Scientist: The surface this binder covers combines strands, a helix and the loops around them, all on a DUF4176 domain-containing protein. The binder is a 93-residue minibinder.

The target sequence is: MNVLPIGSVVRLKNGDVKLMILNRAPLYNKNGIIGYFDYSACIYPTGKVEEQVYFFNHENIEEIYFEGYIDEEEELFQKQYQLKMKDIPYERFKIEVSVK

The starting design is: SNILAVSFKKSMTREENKREYFRFVEEFKERTGEKNVDYDELEEKLDEFLDLFEENPDGDYVFAFDLSGPIGYDDLVAMLEAIARFLRVMNSN

Computed backbone of the complex, before any changes:
């Protein structure tokens, strides 16, 4: 129901690499078809190097090591996310991808 | 990899973000073979997106293109328009 805050550290199913969440509902253009994933992330603790970014959904997460900082702006984002995501005119992709 | 990503950062000025976007556009042209870019149109769409990005509390924004199939200039425009539409929904009261 709630999305993870930016800065959360997770690991995906069938993966050993720790990932740090960069944004929520990033758009992705797959060969001219625009959709979104729940998250984009970089490798923890290295950070985003040469646009090395992973895109995945909440159900792809195996373990959450750390939940990111939540302030008033994050609380507002969480509220808007819950209210507005049903109105987004793009479908959620289901297959995780990585950018290398 | 046939995936190309671009980032917009809250830590950068508007002008720095625009400069990085157009650097990405030149890489996009190189990797796709696209030769015909309407820079005035892109800057107009980019400004519209950046207005919305600057209002958005979510922080940095990253999006990507899968370049494994036919993709070109129209996809650059469509993506900026799509992100702007997404942000309008998220920023609405």
């Amino acid at each position: 129901m709630n999305v993870l805050p930016i800065g959360s550290v997770v690991r995906l199913k069938n993966g050993d690499v720790k990932l740090m969440i960069l944004n929520r509902a990033p758009l992705y253009n797959k060969n001219g078809i625009i959709g979104y994933f729940d998250y984009s992330a970089c490798i923890y603790p290295t950070g985003k190097v040469e646009e090395q970014v992973y895109f995945f959904n909440h159900e792809n997460i195996e373990e959450i090591y750390f939940e990111g900082y939540i302030d008033e702006e994050e609380e507002l984002f969480q509220k808007q996310y819950q209210l507005k995501m049903k109105d987004i005119p793009y479908e959620r992709f289901k297959i995780e991808v990585s950018v290398k | 990899s046939n995936i190309l990503a671009v980032s917009f950062k809250k830590s950068m000025t508007r002008e720095e973000n625009k400069r990085e976007y157009f650097r990405f556009v030149e890489e996009f042209k190189e990797r796709t073979g696209e030769k015909n870019v309407d820079y005035d149109e892109l800057e107009e769409k980019l400004d519209e997106f950046l207005d919305l990005f600057e209002e958005n509390p979510d922080g940095d924004y990253v999006f990507a293109f899968d370049l494994s199939g036919p993709i070109g200039y129209d996809d650059l425009v469509a993506m900026l328009e799509a992100i702007a539409r997404f942000l309008r929904v998220m920023n609405s009261n």

How do they fit together?

Colleague: Every structure and outcome here is predicted, and none is measured. The binder's second strand pairs with the target strand around Tyr28 and Asn29. Its third helix lies across target Leu27, Ile34, Met85 and Ile88, and the loop before its second strand reaches target Phe77.

Scientist: What happens on changing binder alanine 64 to phenylalanine?

Colleague: Ala64, in the second strand, rests against target Tyr28 and Phe55 and shares a backbone hydrogen bond with Asn29. The variant comes out behind in the prediction, so the start remains the working design. No reliable binding arrangement emerges, possibly because the ring has too little room between the chains.

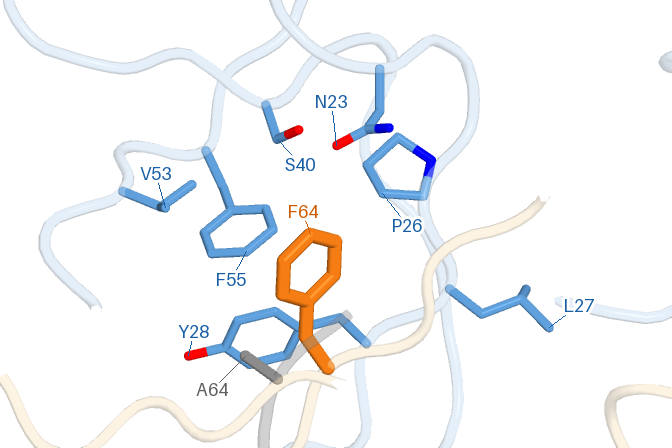
Alanine 64 to phenylalanine, with the old side chain gray, the new one orange, and target residues including Tyr28 and Phe55 blue. In every panel, a dashed line is a polar contact in that particular model; the text follows the consensus of the predictions, so the two can differ.

Scientist: And aspartate 58 to leucine?

Colleague: This loop residue forms a salt bridge with target Arg24 and touches Phe77, but sits near the similarly charged Glu74. The prediction puts leucine ahead, and it enters the working design. Leu58 keeps the Phe77 contact. Removing the repulsion and offering the ring a nonpolar neighbour probably outweighs losing the salt bridge.

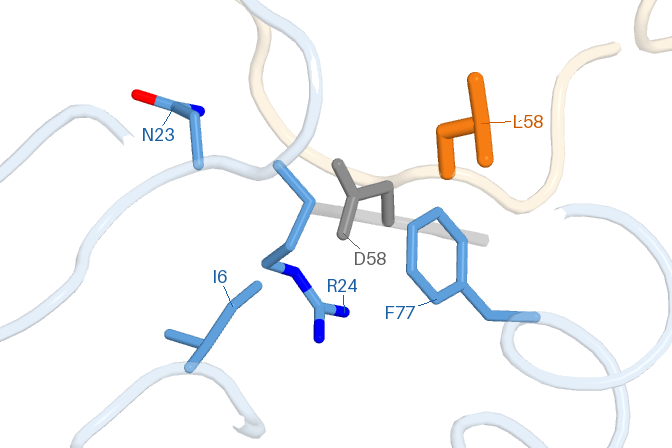
Aspartate 58 to leucine, beside target Arg24 and Phe77.

Scientist: What about its neighbour, glycine 59 to methionine?

Colleague: Gly59 has no lasting contact with the target. This variant comes out ahead and is carried forward. Met59 lies against target Phe77, while binder Leu58 picks up target Leu76 and Gln80. The likely benefit is fuller nonpolar coverage of that helix.

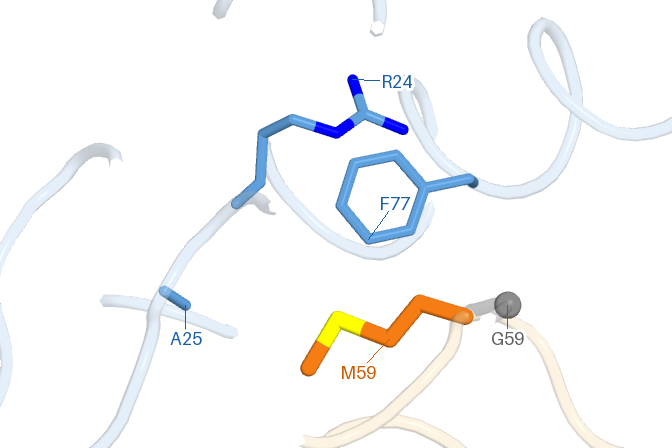
Glycine 59 to methionine, with target Arg24, Ala25 and Phe77.

Scientist: How does phenylalanine 86 to aspartate fare?

Colleague: From the third helix, Phe86 contacts target Ala25, Leu27, Met85 and Ile88. Aspartate falls far behind in the prediction, so phenylalanine stays. Asp86 only grazes target Leu27, Lys84, Pro89 and Tyr90. A short, charged group presumably covers this hydrophobic patch poorly and is costly to remove from water.

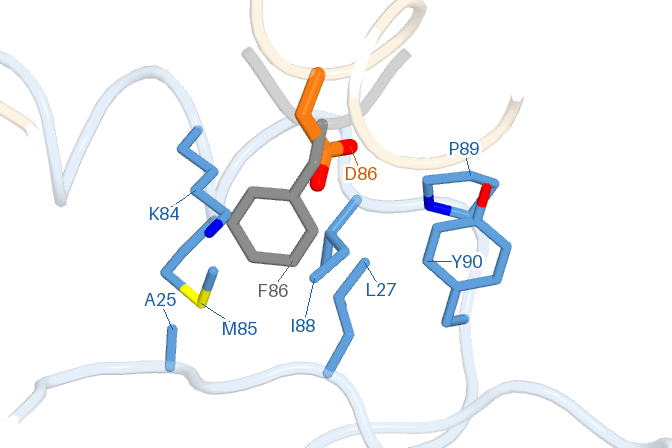
Phenylalanine 86 to aspartate, among target Ala25, Leu27, Met85 and Ile88.

Scientist: In the same helix, isoleucine 83 to lysine?

Colleague: Ile83 leans on target Leu27. The variant lands far behind and is dropped. Lysine still reaches Leu27, but binder Val62 loses its backbone hydrogen bond to that residue, and binder Phe63 loses its contact there too. A long, charged side chain here seems to disturb the neighbouring strand pairing.

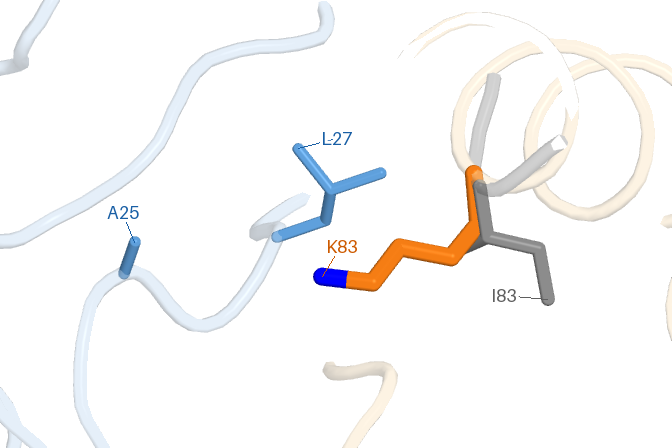
Isoleucine 83 to lysine, near target Ala25 and Leu27.

Scientist: What does methionine 59 to leucine do?

Colleague: Met59 sits against target Phe77. The prediction places leucine far behind, and methionine is retained. Leu59 also touches Phe77, but contacts shift elsewhere: binder Tyr61 gains hydrogen bonds, while binder Lys10, Phe86 and Met90 lose target Glu73, Leu27 and Tyr81, respectively. Branched leucine may fit less well than flexible methionine, though the contacts hardly explain so large a drop.

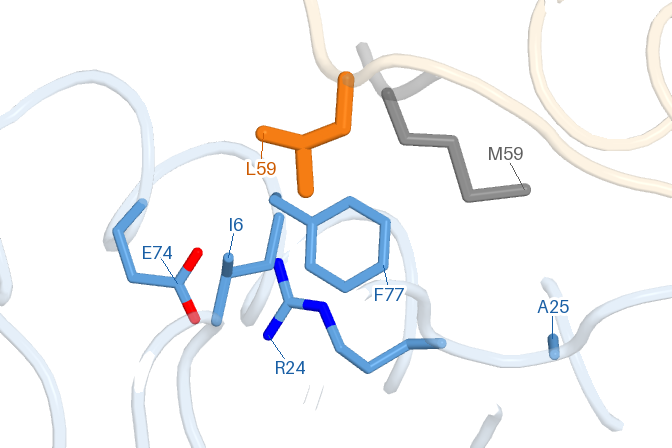
Methionine 59 to leucine, with target Arg24, Glu74 and Phe77.

Scientist: Suppose leucine 58 to lysine comes together with methionine 59 to leucine.

Colleague: In the working design, Leu58 touches target Leu76 and Gln80, and Met59 touches Phe77. The pair comes out behind, and neither edit is kept. Leu59 meets Phe77, and Lys58 takes over from binder Lys10 in a salt bridge with target Glu73. Binder Val62 loses its backbone bond to target Leu27. The setback is smaller than with Leu59 alone, so lysine may partly compensate.

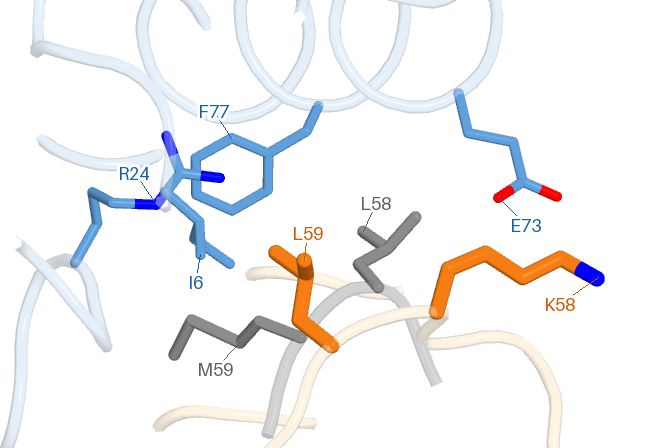
Leucine 58 to lysine and methionine 59 to leucine, near target Glu73 and Phe77, with the old binder laid onto the new pose.

Scientist: What about aspartate 66 to alanine with isoleucine 83 to glycine?

Colleague: Asp66, in the second strand, touches target Tyr28 and bonds backbone to backbone with Asn29, while Ile83 contacts target Leu27. Together the edits come out ahead in the prediction, and both join the working design. Ala66 preserves both contacts, and Gly83 scarcely reaches Leu27. Binder Asn56 gains a hydrogen bond to target Gln80, and binder Tyr61 settles against Leu27. Less bulk may let the binder seat differently, but neither edit can take the credit alone.

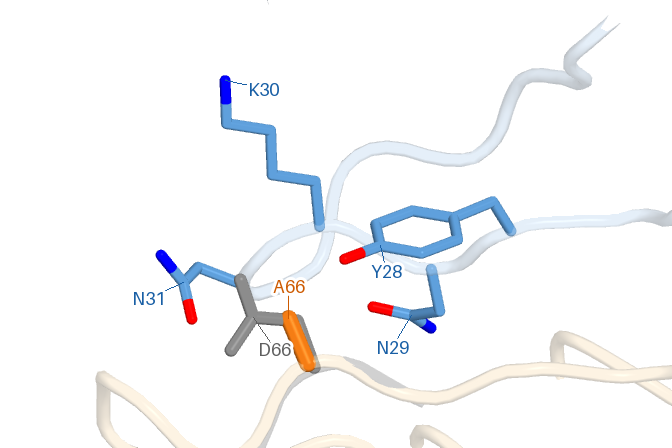
Aspartate 66 to alanine, alongside target Tyr28, Asn29 and Lys30.

Scientist: And alanine 64 to arginine?

Colleague: Ala64 now pairs with the backbone of target Leu27 and Asn29, still touching Tyr28 and Phe55. Arginine trails far behind, so alanine stays. Arg64 keeps those contacts and adds a hydrogen bond to the backbone of target Val53, but binder Ile3 loses its hold on Tyr28 and Phe55. As with phenylalanine, crowding is a plausible cause.

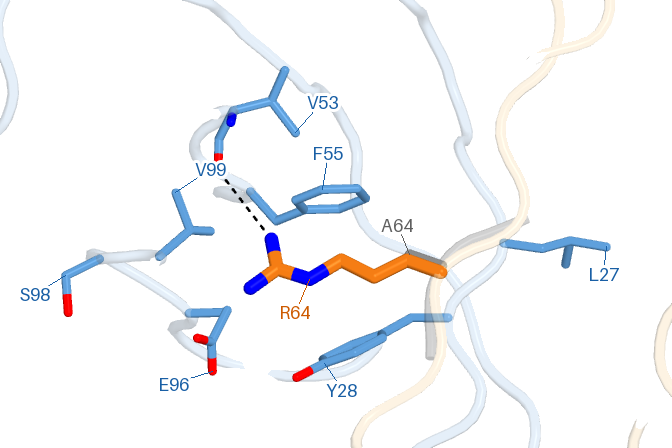
Alanine 64 to arginine, with target Tyr28, Val53 and Phe55.

Scientist: How about isoleucine 3 to phenylalanine?

Colleague: Ile3, in the first strand, contacts target Tyr28 and Phe55. The variant comes out about level and is not adopted. Phe3 keeps Phe55 and trades Tyr28 for target Val53, apparently an even exchange of nonpolar contacts.

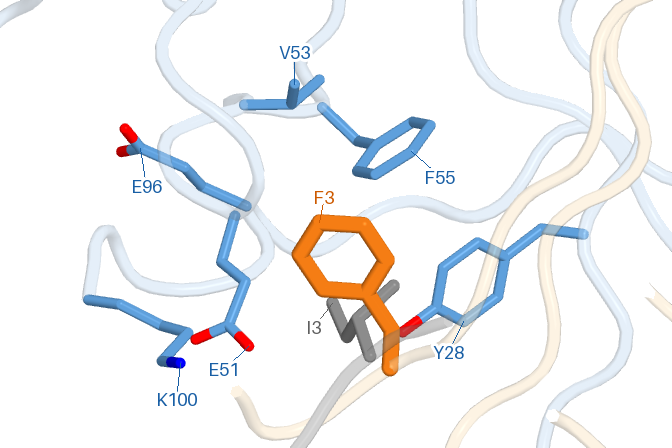
Isoleucine 3 to phenylalanine, near target Tyr28, Val53 and Phe55.

Scientist: And phenylalanine 65 to isoleucine?

Colleague: Phe65 lies in the second strand against target Asn29. The prediction hardly moves, and Phe65 remains. Isoleucine touches Asn29 too, which suggests that this contact needs no aromatic ring.

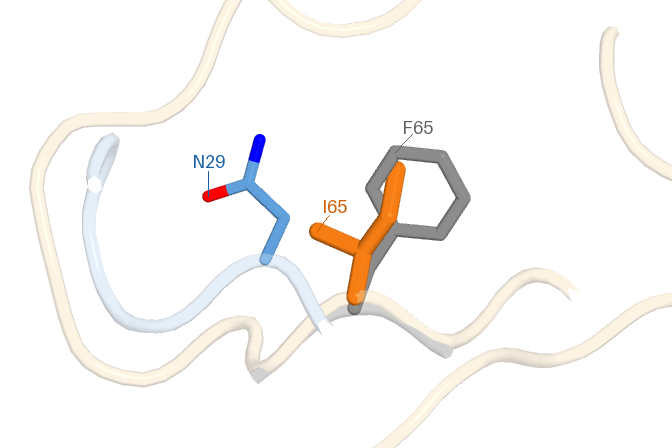
Phenylalanine 65 to isoleucine, beside target Asn29.

Scientist: What comes of glycine 69 to lysine plus methionine 90 to glutamate?

Colleague: Gly69, in a loop, hydrogen-bonds through its backbone to target Asn31. Met90, in the third helix, nestles among target Gln80, Lys84, Met85 and Ile88, with a backbone bond to Gln80. This variant ends up far behind and is set aside. Lys69 keeps its bond and also rests on Asn31, whereas Glu90 has no stable target contact. Losing methionine's hydrophobic packing is the likelier cause, although the two edits are not separated.

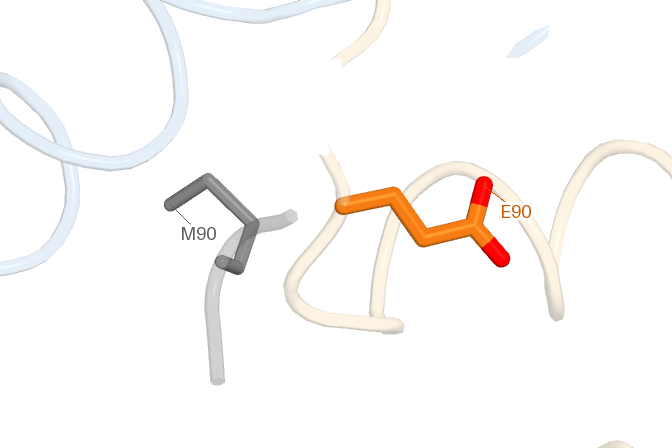
Methionine 90 to glutamate, with the old binder laid onto the new pose and no target residue close enough to draw.

Scientist: What about tyrosine 61 to methionine?

Colleague: Tyr61, in the second strand, rests on target Leu27. Methionine comes out ahead in the prediction and becomes part of the working design. Met61 only brushes Leu27, but binder Phe86 regains contact with it. Removing the ring may give the helix better access to that leucine.

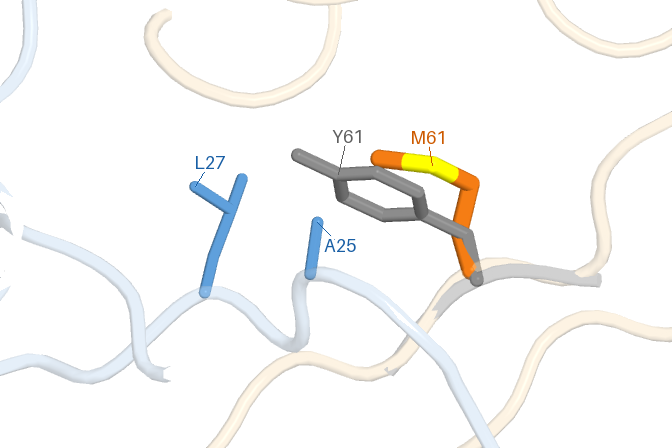
Tyrosine 61 to methionine, with target Ala25 and Leu27.

Scientist: And phenylalanine 65 to methionine?

Colleague: Phe65 still contacts target Asn29. The two designs are roughly level, so the edit is left out. Met65 maintains that contact, while binder Met79 loses target Tyr28. Position 65 seems tolerant of different nonpolar shapes.

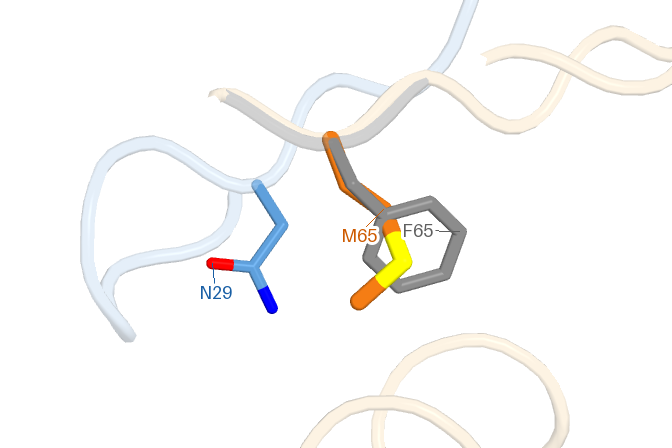
Phenylalanine 65 to methionine, next to target Asn29.

Scientist: How does glutamate 81 to isoleucine compare?

Colleague: Glu81, in the third helix, just skims target Tyr90. The prediction is essentially unchanged, and glutamate stays. Ile81 makes no consistent target contact, so the position probably lies too far out to matter much.

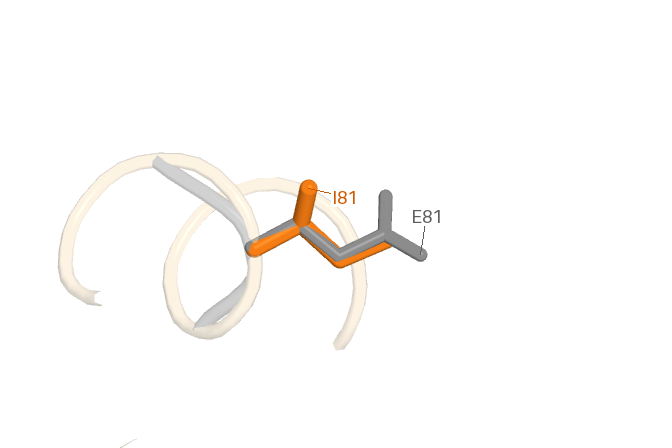
Glutamate 81 to isoleucine, with no target residue near enough to draw.

Scientist: And tyrosine 21 to phenylalanine with alanine 66 to aspartate?

Colleague: Tyr21, in the first helix, has no regular target contact. Ala66 touches target Tyr28 and pairs with the Asn29 backbone. The variant comes out about even, leaving the working design as it is. Phe21 stays off the target, and Asp66 makes the same contacts as alanine. This hints that Gly83 matters more than Ala66 in their joint gain, though the other differences leave that uncertain.

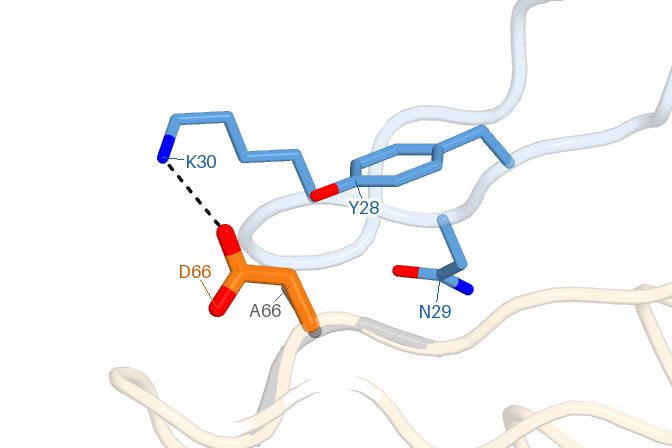
Alanine 66 to aspartate, alongside target Tyr28, Asn29 and Lys30.

Scientist: Which design stands highest overall?

Colleague: The one carrying Leu58, Met59, Met61, Ala66 and Gly83. It comes out far ahead of the start, with a confidently predicted interface.

Its sequence is: SNILAVSFKKSMTREENKREYFRFVEEFKERTGEKNVDYDELEEKLDEFLDLFEENPLMDMVFAFALSGPIGYDDLVAMLEAGARFLRVMNSN

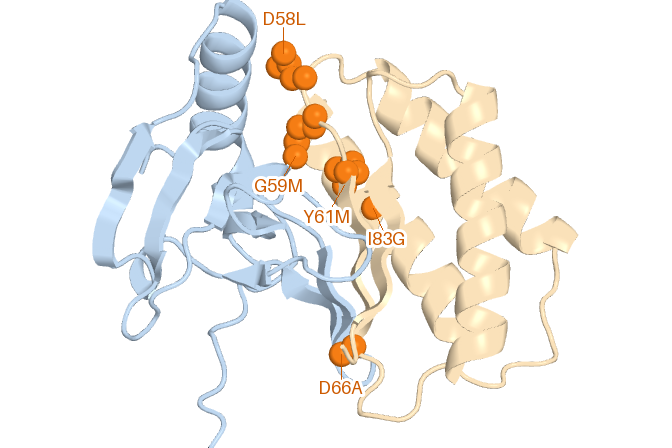
The whole final complex, with the target pale blue, the binder pale orange, and side chains that differ from the start as orange spheres.

Scientist: So what does this target want from a binder?

Colleague: The predictions favor a strand whose backbone, at binder Val62, Ala64 and Ala66, pairs with target Leu27 and Asn29, with a small side chain at 64. They also favor nonpolar coverage of the target around Phe77, supplied by binder Leu58 and Met59, and around Met85 and Ile88, supplied by binder Phe86 and probably Met90. Near target Leu27, less bulk appears useful: methionine at binder position 61 and, less certainly, glycine at 83. Binder positions 3, 65 and 81 accept the nonpolar alternatives tried without clear gain.

The predictions argue against bulk at 64, leucine at 59, lysine at 83, aspartate at 86 and probably glutamate at 90. An added hydrogen bond or salt bridge need not improve predicted binding when packing or strand pairing is lost elsewhere.